# Fitting an antibody to a DUF2188 domain

An arginine on a loop of the target meets both chains of the starting antibody, and nearby runs a helix rich in acidic side chains. The target is a DUF2188 domain-containing protein from Halieaceae, and the binder is an antibody Fv.

Target sequence: MTDVYVVRNQLGHYWGKGKAWADGSDPRSVARFRHEDEAVNTLFELSSRDIELRGEVLAVTLSERGEPQVTPSDHPLPQEPEEDDEDAAAASGEDALSS

Starting Fv: VH: DVQLQESGPSLVKPSQTLSLTCSVTGDSVTSSSWSWIRKFPGNRLEYMGYVGFFGFTYYNPSLKSRISITRDTSKNQYYLDLNSVTTEDTATYYCANLIEFYWGQGTLVTVSA VL: DIVLTQSPATLSVTPGNSVSLSCRASQSVSNILHWYQQKSHESPRLLIKYATRLESGIPSRFSGSGSGTDFTLSINSVETEDFGMYFCQQENVRPNTFGGGTKLEIK

The predicted pose of the binder on its target:
Amino acid sequence: MTDVYVVRNQLGHYWGKGKAWADGSDPRSVARFRHEDEAVNTLFELSSRDIELRGEVLAVTLSERGEPQVTPSDHPLPQEPEEDDEDAAAASGEDALSS
Amino acid sequence: DVQLQESGPSLVKPSQTLSLTCSVTGDSVTSSSWSWIRKFPGNRLEYMGYVGFFGFTYYNPSLKSRISITRDTSKNQYYLDLNSVTTEDTATYYCANLIEFYWGQGTLVTVSA
Amino acid sequence: DIVLTQSPATLSVTPGNSVSLSCRASQSVSNILHWYQQKSHESPRLLIKYATRLESGIPSRFSGSGSGTDFTLSINSVETEDFGMYFCQQENVRPNTFGGGTKLEIK
């Protein structure tokens, strides 16, 4: 019985609501789609942004609480690229002068 | 908590374009599919369409030549444009997320000369 | 389009009694059918999703059953706060469609 669709990549990560991949440990963070073509269109767009993506659309059921029943991945998520980013410096305005 | 709020004119003249805004708080318009639904006098509900991830849309075929649903991610809003309205388009219009089942309060739009 | 036929159109009930509301689909919608309550001047409130799953925060006196074409919303021991309109909605076959509604009113 299919309730919703989700998008999973080659690492077993799921496309998330936060515009990032999630490992599936918190099903609430996984983006879900009512219709298969909606998920397919999303996968197509993701693939155009990342030539290494080998993704798939999965049909999943919802838990009693209404969350997608997905299998969490053992692969670690990539670290978010923010330790060396410049946006904190640029946000202060002083860094717009220093560069 | 996610909240949806409709805004726009309450009166539109026939042949004009009905334009409504849905303001979303507590979630991003980029994180799901966002719908418009209307309720006619007499309690008949009609699903109008959605805008989803990356701006993909679906429109009810009954409206396909007249409807446009768009979004502005910087304002966290999405919009309904319904062209060439007639008095038959008088209804309460709802923005909604039917994935997470959130609904706005609804706004009555009257089409009258 | 899938036609959802709700019956009865109006149901009068004394508080404390139990009722059942019917939704019949013109063709199978699997279990992709939802039930909403709507009171005057309020937005629709989800009660049951996917035919049988009670939404969080909804009293357990509400329950849903059915699949395919015949669906039932049951309210065990109706309370005064339950009066209002009830709609079913299907999302299995595009376009999404709604039933014509059942008005639940005090007898």

All structures and outcomes here are computed, and none has been confirmed by experiment. Antibody residues are marked heavy or light and numbered sequentially along each chain, without a standard antibody scheme. Each step mutates the best design so far and is judged against it.

## Step 1

Problem: Heavy Leu98 to Ser comes with light Arg53 to Asn and light Glu91 to Pro. The leucine has no steady contact, the arginine pairs with target Asp3 and hydrogen-bonds to the Leu62 backbone, and the glutamate pairs with target Arg34. How does the design fare?

Solution: Predicted binding is greatly reduced, and no reliable pose emerges. Removing the salt bridges is a plausible cause, though no single mutation can be blamed.

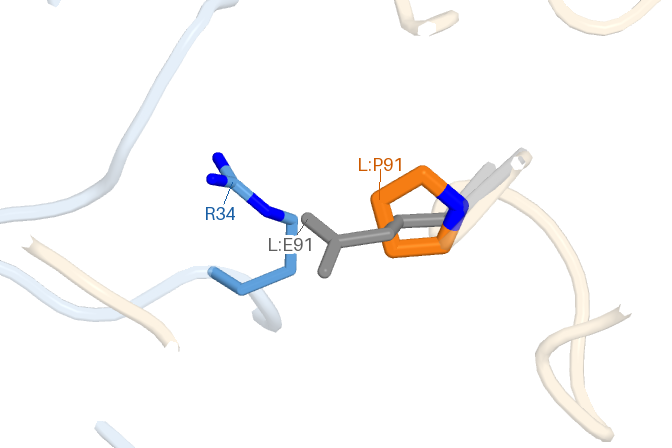
Light Glu91 to Pro beside target Arg34, with the old side chain gray, the new one orange and the target blue. Each close-up shows one of several predicted models, with close polar atoms joined by dashes; the text follows the consensus of the predictions, so the two can differ.

## Step 2

Problem: Heavy Glu100, which forms salt bridges with target Lys17 and Arg32, becomes Asp. What does shortening it do?

Solution: Predicted binding is essentially unchanged, so Glu stays. Aspartate reaches the same partners, suggesting that either acid serves in this pose.

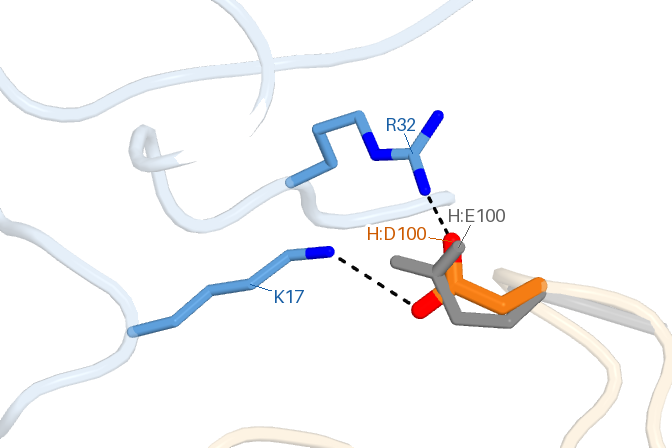
Heavy Glu100 to Asp with target Lys17 and Arg32.

## Step 3

Problem: The mutations are heavy Ser31 to Leu, heavy Leu98 to Phe and light Arg94 to Tyr. The serine rests on target Lys17, the leucine has no regular partner, and the arginine lies against target His35 and pairs with Asp37. What follows?

Solution: The set is expected to reduce affinity sharply, and its placement is uncertain. Tyrosine cannot balance the target's negative charge, and added bulk on the heavy chain may also hurt.

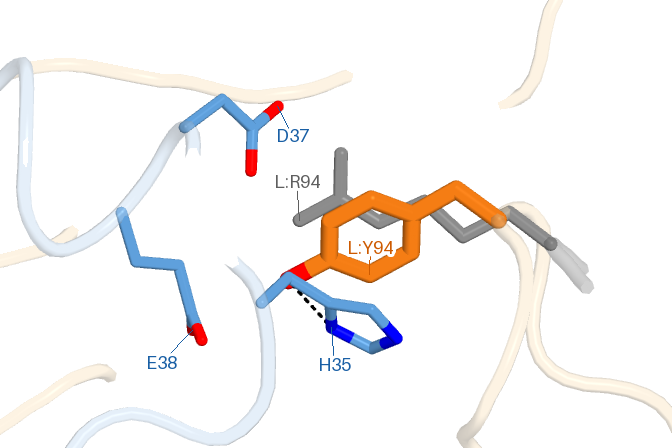
Light Arg94 to Tyr near target His35, Asp37 and Glu38.

## Step 4

Problem: In CDR-H2, heavy Tyr50 goes to His, Phe54 to Lys and Phe56 to Gln. These rings lie along the target helix: the first on Glu38, the second on Thr42, Glu45, Leu46 and Arg49, the third on Asn41 and Glu45. How do more polar side chains compare?

Solution: Predicted binding falls steeply, with no dependable complex. Despite its charges, this helix probably needs some nonpolar cover.

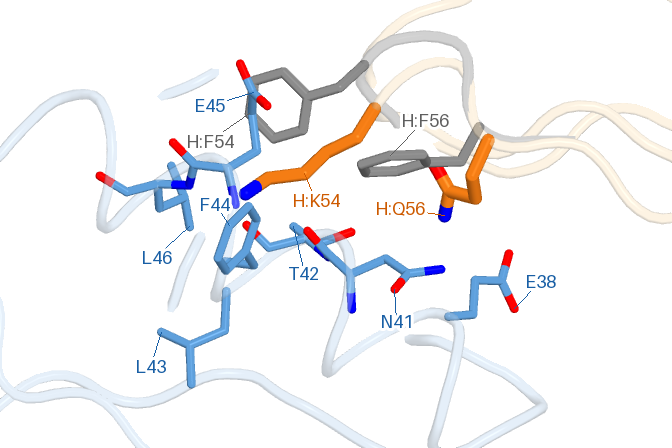
Heavy Phe54 to Lys and Phe56 to Gln along the target helix from Glu38 to Leu46.

## Step 5

Problem: Heavy Phe53, which nestles against target Ala31 and Phe33, changes to Val. What is the effect?

Solution: This mutation alone is expected to reduce affinity greatly, leaving no trustworthy pose. Valine is hydrophobic too, but likely lacks the reach and flat face to cover this patch.

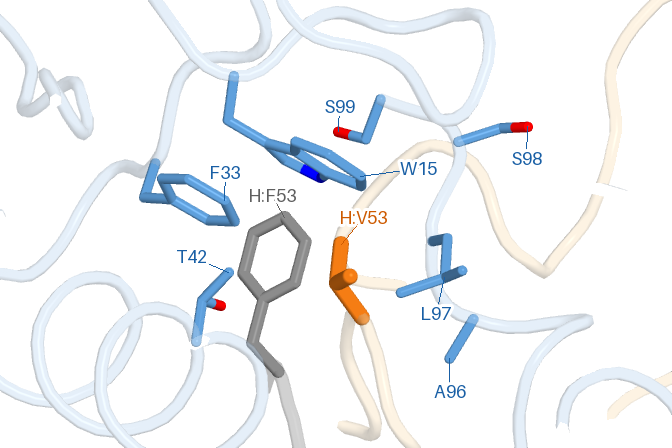
Heavy Phe53 to Val near target Trp15, Phe33 and Thr42.

## Step 6

Problem: Heavy Ser31 to Asp joins heavy Ile99 to Leu and light Arg94 to Lys. The old residues touch, respectively, target Lys17, Arg32 and Arg34, and His35 and Asp37. What happens?

Solution: Predicted binding is greatly improved, and all three are carried forward. The pose shifts. Heavy Asp31 adds a hydrogen bond to the target Gly18 backbone, heavy Leu99 keeps its predecessor's contacts, and light Lys94 bridges target Glu38 as well as Asp37. The added polar contacts may explain the gain, but the credit cannot be divided.

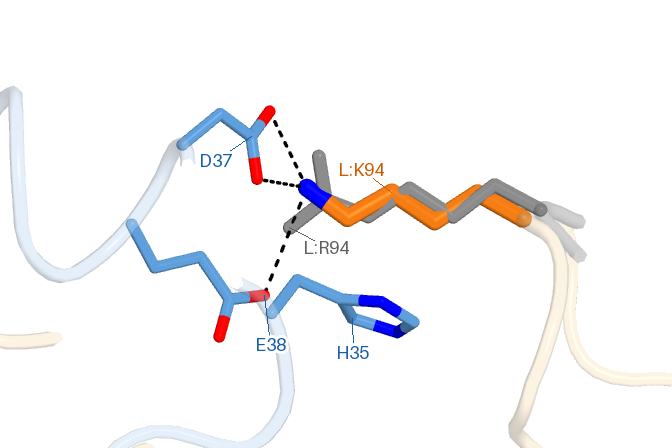
Light Arg94 to Lys with target His35, Asp37 and Glu38.

## Step 7

Problem: Light Thr52, in CDR-L2 and without a lasting target contact, becomes Ser. Does it matter?

Solution: Predicted binding is about the same, and Thr remains. Serine also stays clear of the target, so the missing methyl presumably costs little.

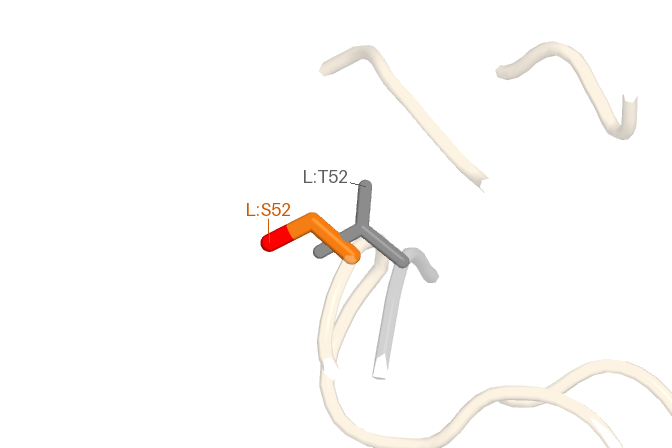
Close-up of light Thr52 to Ser.

## Step 8

Problem: Consider heavy Tyr50 to Pro, heavy Phe54 to Met and light Arg53 to Gln. The tyrosine now hydrogen-bonds to target Glu38, the phenylalanine covers the helix from Thr42 to Arg49, and the arginine pairs with target Asp3. What results?

Solution: A large drop in affinity is predicted, with no convincing pose. Proline cannot donate that hydrogen bond, methionine has no ring and glutamine no charge; any of these could contribute.

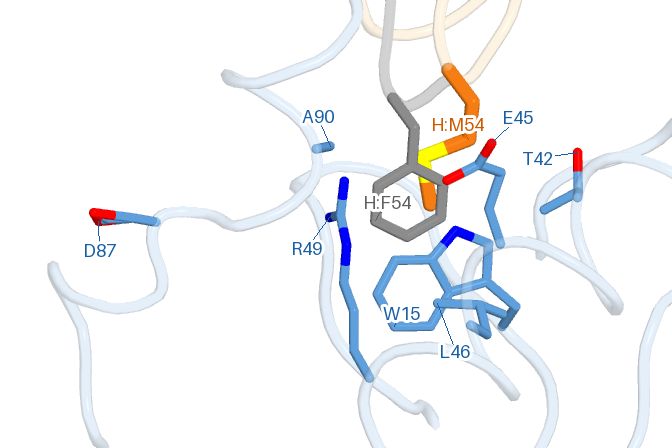
Heavy Phe54 to Met near target Trp15, Thr42, Glu45, Leu46 and Arg49.

## Step 9

Problem: Heavy Glu100 to Asp returns, with the glutamate now paired only with target Arg32. What does it do in this setting?

Solution: Predicted binding is improved, and Asp is kept. It holds the same salt bridge, while light Lys94 loses target Glu38, so the contacts do not explain the gain. A mutation's effect can evidently depend on the surrounding design.

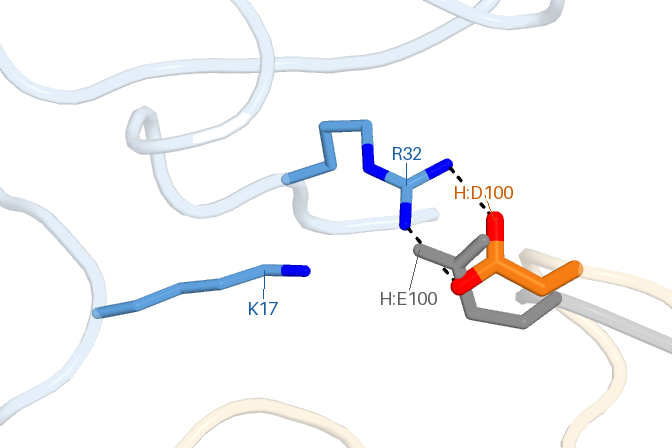
Heavy Glu100 to Asp near target Lys17 and Arg32.

## Step 10

Problem: Heavy Thr30 goes to Asn, Asp31 to Ser and Leu99 to Tyr. The threonine now has no steady partner, the aspartate meets target Lys17 and Gly18, and the leucine leans on target Arg32 and Arg34. How does affinity respond?

Solution: Predicted binding is much reduced, and the pose becomes unreliable. Tyrosine may crowd the arginines, and serine may give up the backbone hydrogen bond.

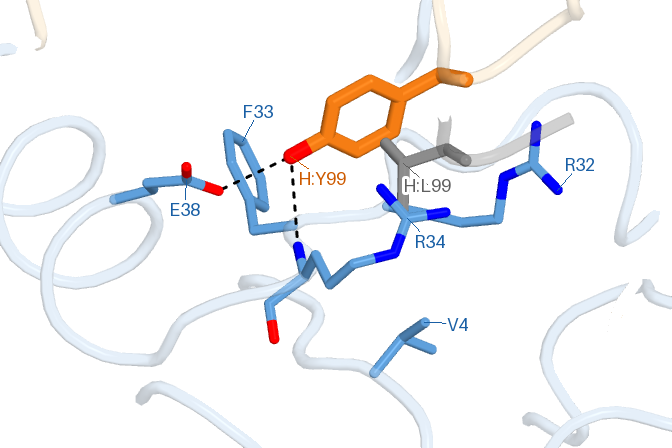
Heavy Leu99 to Tyr near target Arg32, Phe33 and Arg34.

## Step 11

Problem: Heavy Phe53 to Tyr accompanies light Tyr50 to Trp and light Arg53 to Phe. The phenylalanine sits on target Ala31 and Phe33. The tyrosine touches target Asp3 and Leu62 and hydrogen-bonds to Arg34, while the arginine binds Asp3 and the Leu62 backbone. What do the new rings do?

Solution: They are expected to reduce affinity considerably. Heavy Tyr53 retains its contacts, but light Trp50 touches only target Thr2 and Leu62, and light Phe53 meets Met1 and Glu64. The lost polar bonds of CDR-L2 are the likelier cause.

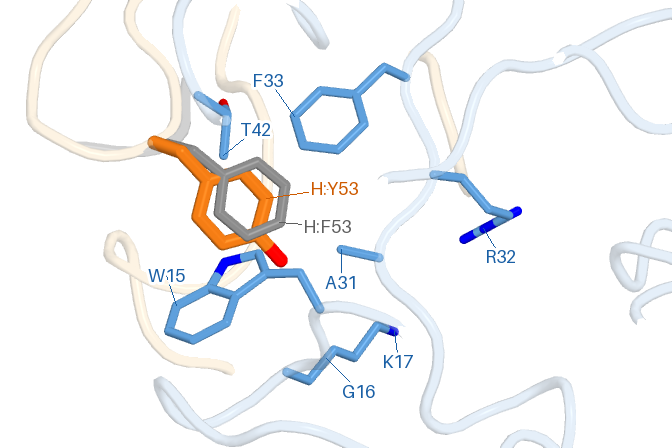
Heavy Phe53 to Tyr near target Trp15, Ala31 and Phe33.

## Step 12

Problem: The mutations are heavy Thr30 to Glu, heavy Leu99 to Asp and light Asn31 to Trp. The threonine has no regular contact, the leucine lies against target Arg32 and Arg34, and the asparagine touches target Met1. What is the outcome?

Solution: Predicted binding drops heavily, and no clear pose is found. An acid beside arginines looks attractive, but their nonpolar stems may prefer leucine. The other mutations could equally be responsible.

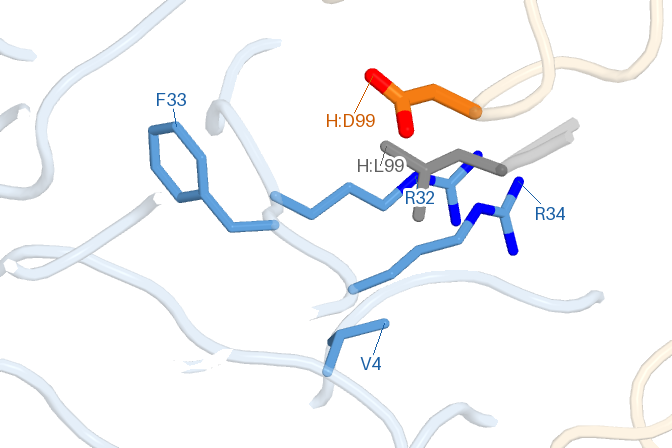
Heavy Leu99 to Asp near target Arg32, Phe33 and Arg34.

## Step 13

Problem: Heavy Tyr58, in CDR-H2 with no persistent target contact, becomes Asp. What changes?

Solution: Predicted binding is effectively unchanged, so the mutation is set aside. Aspartate finds no partner either, which suggests a tolerant position.

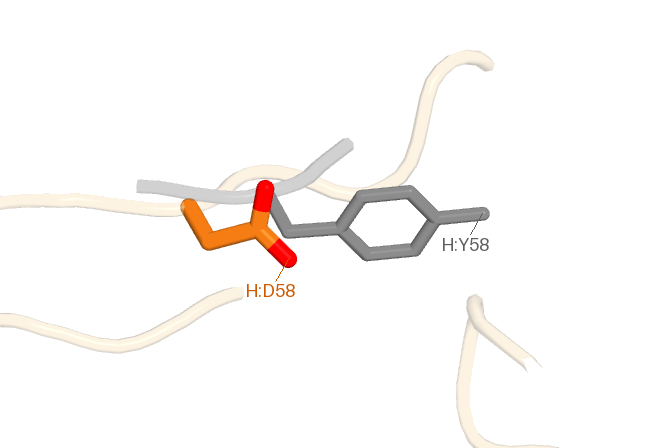
Close-up of heavy Tyr58 to Asp.

## Step 14

Problem: Heavy Tyr50 to Lys and Phe56 to Leu are combined with heavy Tyr58 to Asp. The first residue hydrogen-bonds to target Glu38, the second rests on target Asn41 and Glu45, and the third has no steady contact. How does the combination fare?

Solution: It is expected to enhance affinity and becomes the best design so far. Heavy Lys50 forms a salt bridge with target Glu38, which light Lys94 also regains, and heavy Leu56 preserves the helix contacts. Light Arg53 gains a hydrogen bond to the target Ser63 backbone. Charge pairing plausibly outweighs any repulsion between heavy Asp58 and target Glu38, though the lysine is never tested alone.

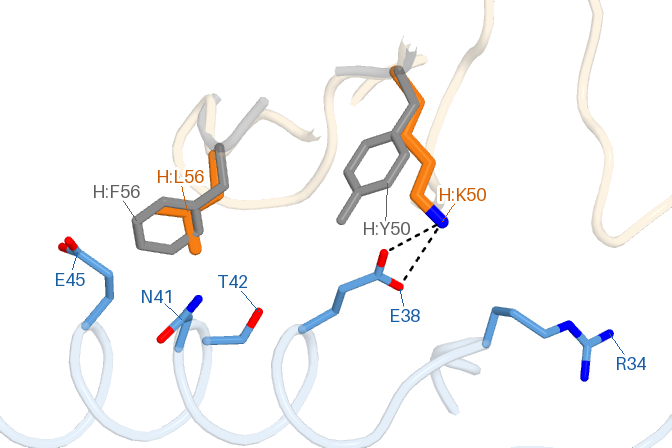
Heavy Phe56 to Leu and Tyr50 to Lys near target Glu38, Asn41 and Glu45.

## Step 15

Problem: Heavy Phe54 goes to Tyr, heavy Leu56 to Met and light Tyr50 to His. The heavy pair covers the target helix from Asn41 to Arg49, while the light tyrosine meets target Arg34 and Leu62. What follows?

Solution: Predicted binding is strongly reduced. Heavy Tyr54 loses target Thr42 and Leu46, and heavy Met56 loses Glu45. Light His50 keeps the hydrogen bond to target Arg34 but no longer lies against it or Leu62. Looser packing overall is the probable reason.

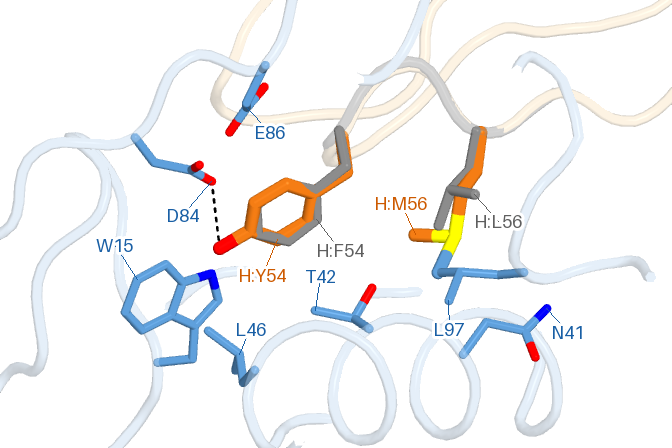
Heavy Phe54 to Tyr and Leu56 to Met near target Trp15, Asn41, Thr42 and Leu46.

## Step 16

Problem: Light Val93, which only grazes target His35, becomes Thr. What does a hydroxyl do here?

Solution: There is no appreciable change in predicted binding, and Val stays. Threonine has a similar shape and just as faint a contact, so it probably has little to offer.

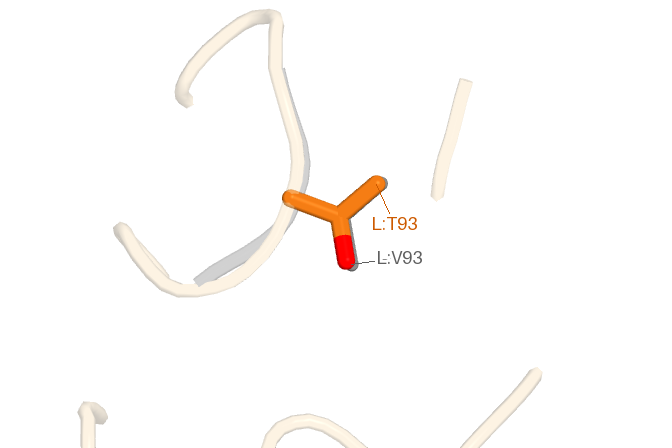
Close-up of light Val93 to Thr.

## Step 17

Problem: Heavy Lys50 to Leu comes with heavy Phe53 to Ile and light Arg53 to Phe. The lysine pairs with target Glu38, and the phenylalanine touches target Trp15, Ala31 and Phe33. The arginine binds target Asp3 and the backbone of Leu62 and Ser63. What happens?

Solution: The trio is expected to reduce affinity substantially. Heavy Leu50 scarcely reaches target Glu38, heavy Ile53 retains only Phe33, and light Phe53 touches only Glu64. Light Lys94 also lets go of target Glu38. Lost charge pairs and a poorly covered aromatic patch likely both contribute.

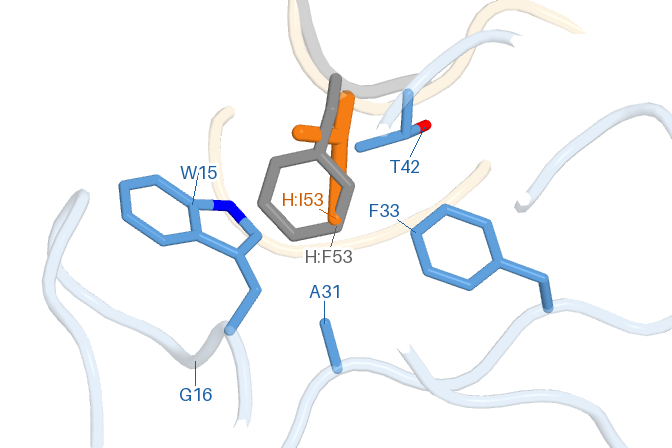
Heavy Phe53 to Ile near target Trp15, Ala31 and Phe33.

## What the target wants

The best design overall comes from step 14, with a confidently modelled interface and predicted binding far above the start. It carries heavy Asp31, Lys50, Leu56, Asp58, Leu99 and Asp100, and light Lys94.

Final Fv: VH: DVQLQESGPSLVKPSQTLSLTCSVTGDSVTDSSWSWIRKFPGNRLEYMGKVGFFGLTDYNPSLKSRISITRDTSKNQYYLDLNSVTTEDTATYYCANLLDFYWGQGTLVTVSA VL: DIVLTQSPATLSVTPGNSVSLSCRASQSVSNILHWYQQKSHESPRLLIKYATRLESGIPSRFSGSGSGTDFTLSINSVETEDFGMYFCQQENVKPNTFGGGTKLEIK

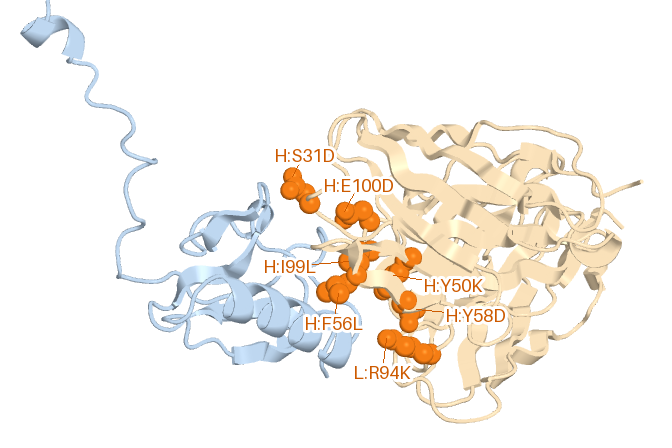
The final complex, with the target pale blue, the binder pale orange and side chains that differ from the start as orange spheres.

The predictions favor matched charges around nonpolar packing. On the target's acidic side, heavy Lys50 and light Lys94 pair with Glu38, the latter also with Asp37, and light Arg53 pairs with Asp3. Among its basic residues, Arg32 takes heavy Asp100, while Arg34 takes light Glu91 and a hydrogen bond from light Tyr50. Heavy Asp31 reaches the target Gly18 backbone.

For packing, they favor heavy Phe53 on target Trp15, Ala31 and Phe33, heavy Phe54 and Leu56 along the helix, and heavy Leu99 against the target arginines. Light 52, light 93 and heavy 58 tolerate the substitutions tried.

The clearest change to avoid is shrinking heavy Phe53 to a small branched residue. The predictions also disfavor neutralizing the paired charges, replacing heavy Phe54 or light Tyr50, and putting an acid or a ring at heavy 99, although those warnings rest on mutations made in groups.